The binder covers a mostly helical surface of a DinB family protein from Chloroflexota, where hydrophobic side chains lie among polar ones, with loops at the edges. It is a minibinder of 72 residues that meets this surface mainly through its second, third and fourth helices.

Target sequence: MGCGKEDAMPTEPQYFAQVIERIARDVIAQLQGLSDSTLNRPAPIPDANTLFALGTHTVGMGEFWVLALVGGRRIERDRSAEFRATGDGPAFIARFERWIADVHAVLDDLPAAALDQPANPPAEFRLTGNLGAQPLTGRDCLLHVVEHSATHLGQIQITVQLFAALDRGLVKPAGG

Starting binder sequence: HDDDDFEELFSSEEGIIAALDIIRNYYGRGGPFDDFFIAMQINRLAQKMLEYLIKTKNIDLLQILLTIMQKY

Modelled complex:
Amino acid sequence: MGCGKEDAMPTEPQYFAQVIERIARDVIAQLQGLSDSTLNRPAPIPDANTLFALGTHTVGMGEFWVLALVGGRRIERDRSAEFRATGDGPAFIARFERWIADVHAVLDDLPAAALDQPANPPAEFRLTGNLGAQPLTGRDCLLHVVEHSATHLGQIQITVQLFAALDRGLVKPAGG
Amino acid sequence: HDDDDFEELFSSEEGIIAALDIIRNYYGRGGPFDDFFIAMQINRLAQKMLEYLIKTKNIDLLQILLTIMQKY
């Protein structure tokens, strides 16, 4: 008698893939169907990132920490360019779909023991969050992606909510 | 229900300060929140706070909330 795949508990790497996908799909749900002008719209807050920049950074960060540092893929990353990124919505959503597929490609067959192996991100990336100052494992990289992706989902959710309120006249930029 | 709990939390200065501190630590320091479910609850807290501050026209606190959420 064989156990069906839907009956088996996920391995630790498979669990991380499921959580990362859930966050990414929540981002897609927030951004899908928004106009290009909305995705690239500046919020009325100094130095605020656009929805497009936040999403681009989310995927860029995830690709580096999961695909490169855990998965061993060669990834060229320009972090600062992520925050300047603009573009069209359909191409942007397609990038999130490719990101989800790549996460599963790296993690679904990864042995759980691989998460205990050391990963040493370049110094410029070691200053993010609680993980910035220490030798890291693959597990630490996945935990960073989960936390950091969830943070950006929250920023995206608030920004979409703010734009909707501004468009409906519920909030005024000055004097309210 | 969750909405009633949030309304009660935001009805006092102490509750608002506590909520802002939770949100600030999450978004400002890359905090100790490596539990997915906790992260989602903090995001929901921030969404509910935004809704409440818009409803009550509290522009000063709205600006503070939006500013602390832009840090990363």

Every structure and binding outcome described here is a computational prediction, not a measurement. Each variant of the binder is compared with the parent sequence, meaning the best design so far.

The first variant changes D to G at position 34, a loop residue that grazes target L143. Relative to the parent sequence, this is predicted to be neutral for binding and is not kept. Glycine only brushes target L143 and E147, so the aspartate probably contributes little.

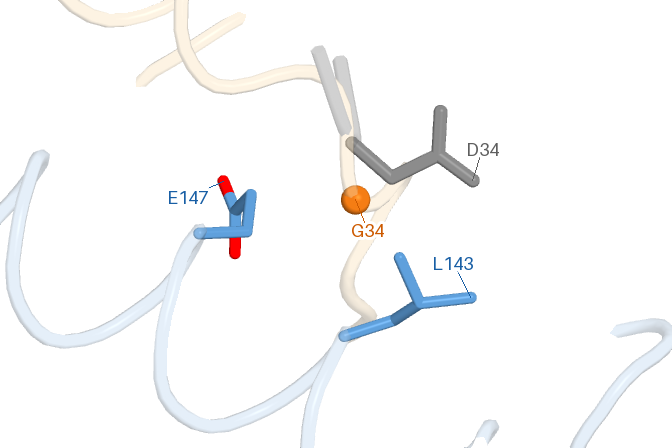
D to G at position 34 near target L143 and E147, with the old residue gray, the new one orange and the target's residues blue. Dashes in these pictures mark polar contacts in a single prediction; a bond that most other predictions lack is treated as absent in the text.

Next comes Y to F at position 27 in helix 2, where tyrosine rests against target T151, G154 and Q155. The variant is predicted to bind more weakly than the parent sequence. Phenylalanine keeps only the T151 contact, suggesting that the hydroxyl helps seat the ring on this polar patch.

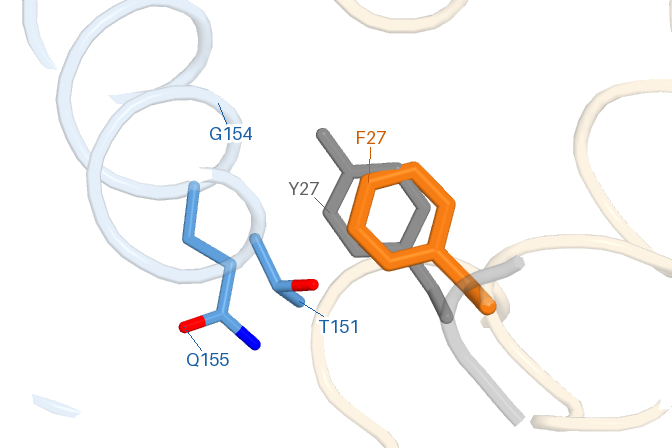
Y to F at position 27, with target T151, G154 and Q155.

Changing A to I at position 46 enlarges a helix 3 residue that touches target I158. This is expected to make binding much weaker. No reliable bound arrangement emerges, perhaps because a branched side chain cannot fit where alanine's methyl group sits.

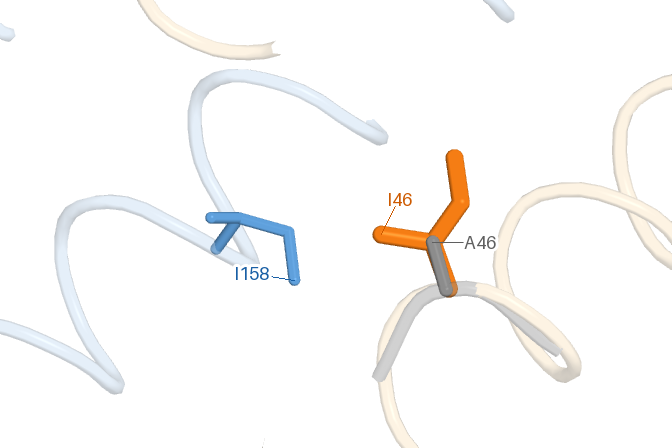
A to I at position 46, overlaid on the parent's pose beside target I158.

One variant pairs F to A at position 36 with L to W at position 66. The phenylalanine, in helix 3, covers target V19, R22, I23 and V146; the leucine, in helix 4, meets target I45 and L162. The pair is predicted to be highly detrimental, and the binder's placement becomes uncertain. Stripping one hydrophobic patch, crowding the other, or both could be responsible.

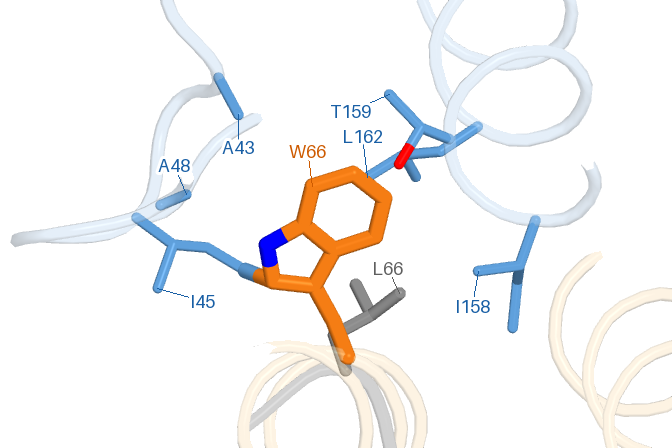
L to W at position 66, with target I45, I158 and L162.

Another combines P to Q at position 32, a loop site without lasting target contact, and M to Y at position 69 in helix 4. The methionine touches target I158, and its backbone hydrogen bonds to target Q155. Predicted binding is weaker than the parent's. Tyrosine preserves both interactions and adds target G154, while binder F36 trades target R22 for A150. These contacts do not clearly explain the loss.

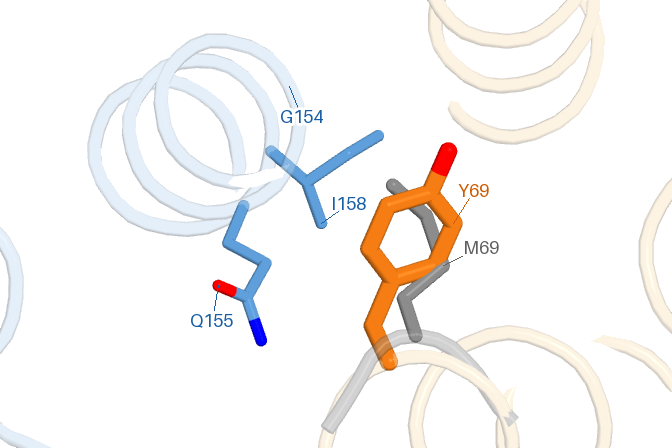
M to Y at position 69, with target G154, Q155 and I158.

In helix 3, L to I at position 50 reshapes a side chain lying against target I158 and Q161. The substitution is expected to weaken binding greatly. The complex has no dependable model, but branching next to the backbone may suit both the helix and the local packing poorly.

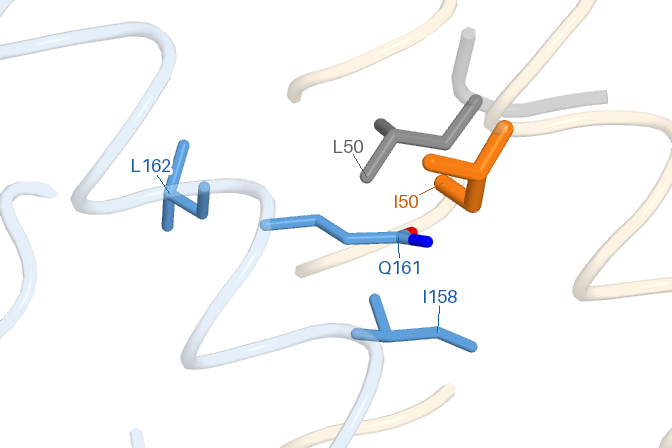
L to I at position 50, with target I158, Q161 and L162.

The next variant has F to E at position 36 and F to Y at position 37. The first ring covers the target patch around V19 and I23, while the second has no consistent target partner. Together they are predicted to be very harmful to binding. The binder finds no convincing placement, plausibly because a charge is costly on a largely hydrophobic patch, although neither substitution is tested alone.

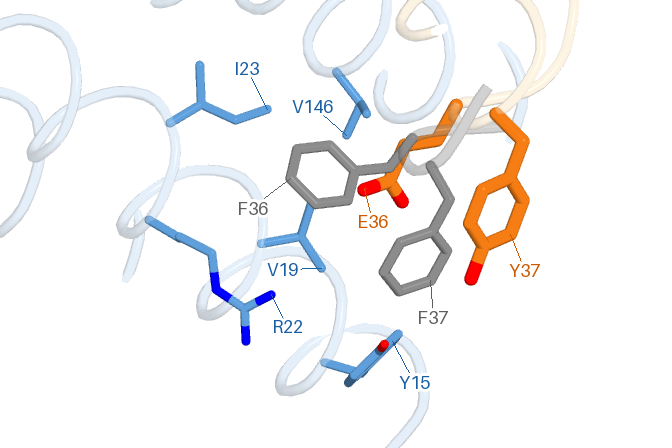
F to E at position 36 and F to Y at position 37, with target V19, R22, I23 and V146.

In helix 4, Q to L at position 70 replaces a glutamine touching target loop residues I45 and A48. This variant is predicted to bind more tightly and becomes the parent sequence. Leucine lies against target Q155 and I158, and binder Y27 gains a hydrogen bond to the backbone of target T151. A nonpolar side chain probably extends the hydrophobic packing around I158.

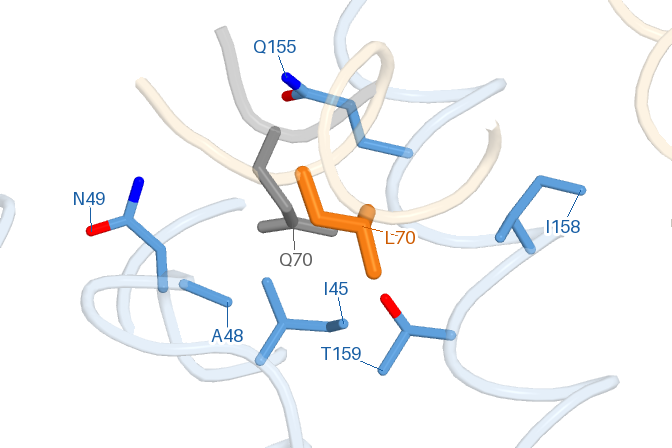
Q to L at position 70, with target I45, A48, Q155 and I158.

On this parent, F to L at position 36 and L to E at position 66 alter the residues covering the target's I23 and I45 patches, respectively. Adding both is expected to make binding far weaker. No trustworthy bound structure results. Leucine may underfill the ring's space, and glutamate may bury a charge against target I45 and L162.

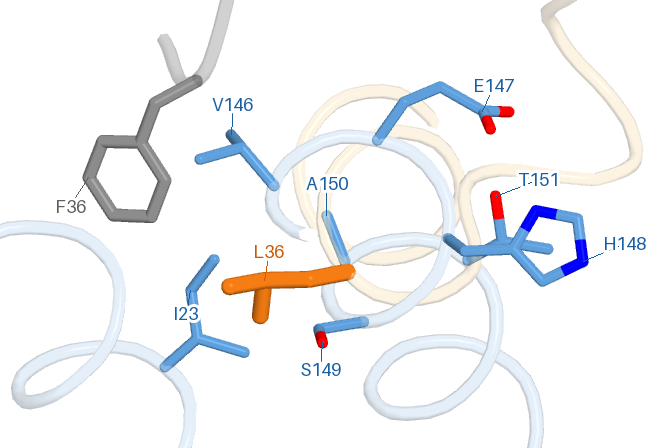
F to L at position 36, overlaid on the parent's pose near target I23, V146 and A150.

Now Y to V at position 26, a helix 2 residue resting on target T151, joins L to I at position 50, beside target I158 and Q161. The combination is predicted to be strongly detrimental. Valine loses steady contact, apparently too short to reach. Isoleucine retains leucine's partners, but given its earlier result it could account for the loss by itself.

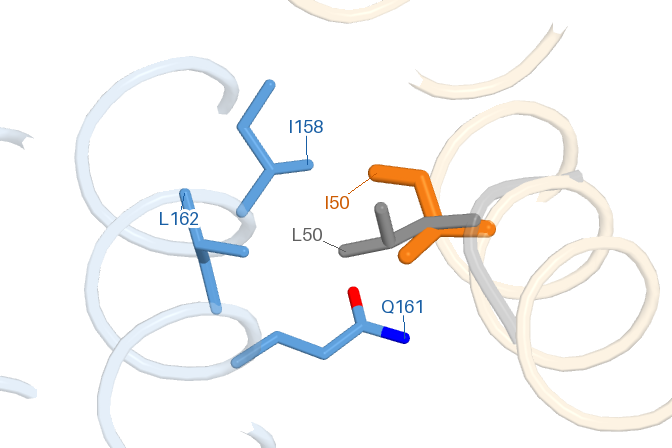
L to I at position 50, with target I158, Q161 and L162.

A single substitution, L to F at position 66, puts a ring where leucine meets target I45 and L162. Modelled binding is much weaker than the parent's. Phenylalanine keeps those partners and reaches target I158, but binder Q47 loses its backbone hydrogen bond to target Q161. The extra bulk may push the interface out of alignment.

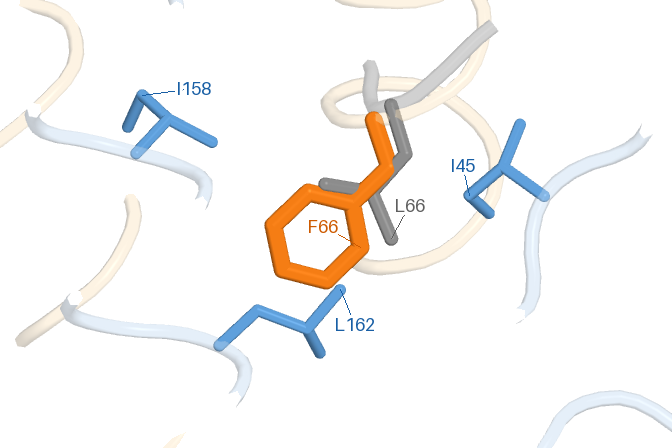
L to F at position 66, with target I45, I158 and L162.

Two helix 3 substitutions come together: A to V at position 39, which skims target A150, and L to F at position 50, which contacts target I158 and Q161. They are expected to tighten binding, and both join leucine 70 in the parent sequence. Valine settles onto A150, while phenylalanine extends to target L162 and A165. Binder F33, Q47 and L66 also gain packing against target E147, Q161 and I158, respectively. Both larger side chains may fill spare room, though their contributions cannot be separated.

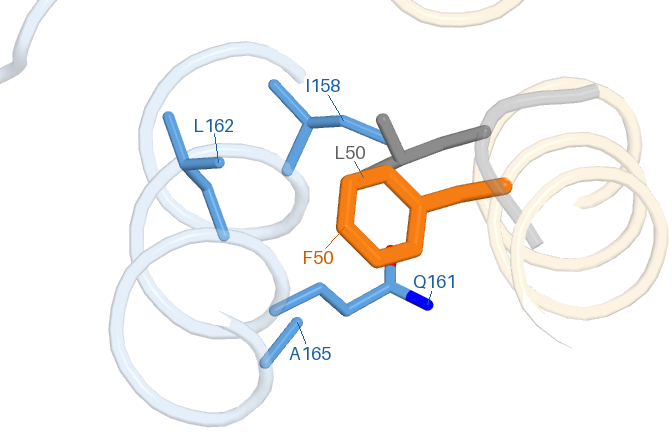
L to F at position 50, with target I158, Q161, L162 and A165.

At the binder's tail, Y to F at position 72 removes the hydroxyl from a residue that now only grazes target Q155. This is predicted to be neutral, so the parent stays. Phenylalanine touches target N49, L54, F83, H152 and Q155, but a chain end may be too mobile to profit from these contacts.

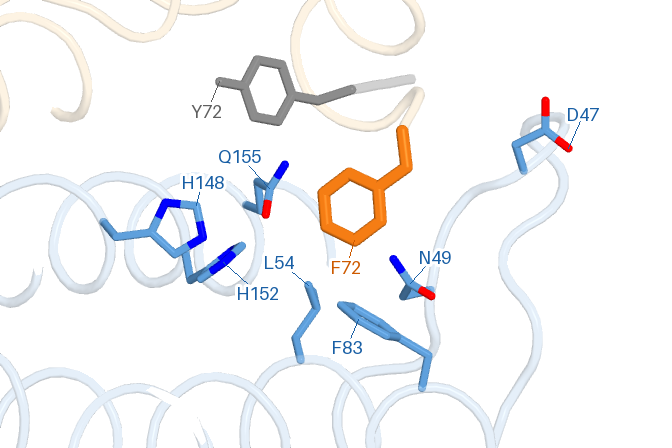
Y to F at position 72, with target N49, L54, F83, H152 and Q155.

Next, G to D at position 30, a loop site with no stable target contact, accompanies L to F at position 66, where leucine now touches target I45, I158 and L162. The variant is predicted to bind far more weakly. Aspartate finds no steady partner, and phenylalanine keeps the same ones. Since the ring is unfavorable alone, crowding is again a plausible cause.

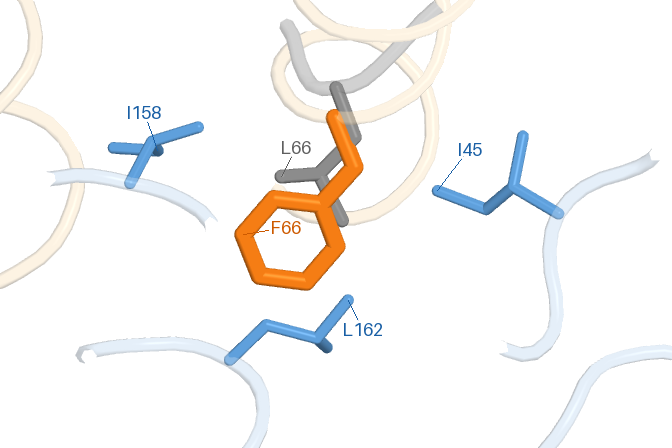
L to F at position 66, with target I45, I158 and L162.

Another variant joins D to G at position 34, now without steady target contact, to I to F at position 59, a helix 4 residue brushing target V171. Binding is expected to be about the same, and neither is kept. Glycine stays clear, while the ring lies on target L170 and V171, a loop perhaps too peripheral to matter.

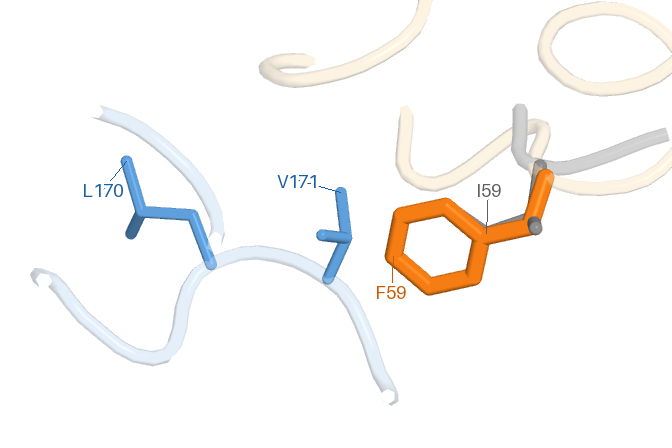
I to F at position 59, with target L170 and V171.

Changing K to T at position 71 shortens a tail residue that skims target P46. This is predicted to be neutral, leaving the parent unchanged. Threonine makes only glancing contact with target I45 through A48, probably burying little surface.

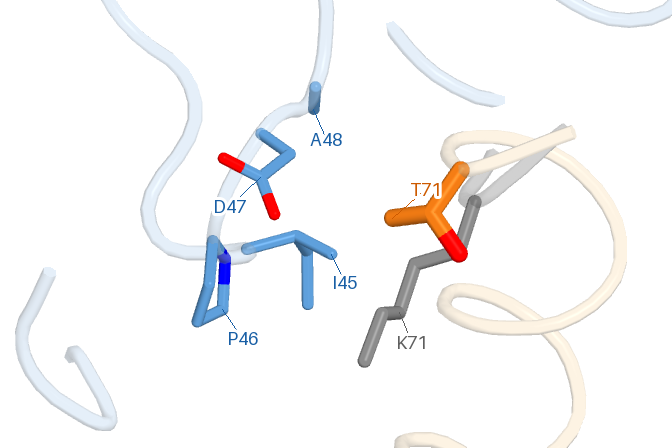
K to T at position 71, with target I45, P46, D47 and A48.

The best design carries A to V at position 39, L to F at position 50 and Q to L at position 70. It is predicted to bind far better than the starting binder, with a confidently modelled interface.

Final binder sequence: HDDDDFEELFSSEEGIIAALDIIRNYYGRGGPFDDFFIVMQINRLAQKMFEYLIKTKNIDLLQILLTIMLKY

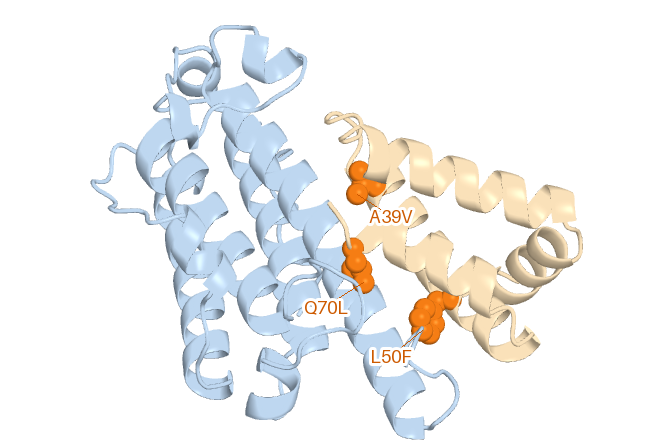
The final complex, with the target pale blue, the binder pale orange and the substituted side chains as orange spheres.

For this target, the predictions favor closely fitted hydrophobic packing around its I158, supplied by binder F50, L66, M69 and L70. They favor valine at position 39, over target A150, together with the ring at position 50, and they retain binder F36 on the patch around target I23, although that residue is never changed alone. Polar groups complete the modelled interface: binder Y26 and Y27 hydrogen bond to target T151, binder N43 to the backbone of target A150, and the backbone of binder Q47 to target Q161.

The predictions disfavor isoleucine at binder position 46 or 50, a ring at 66 and loss of the hydroxyl at 27. Paired substitutions also suggest caution about shrinking position 26 or 36, or placing a charge at 36 or 66. Extra contacts at the tail or rim bring no predicted gain, so fit along the central target helix appears to matter most.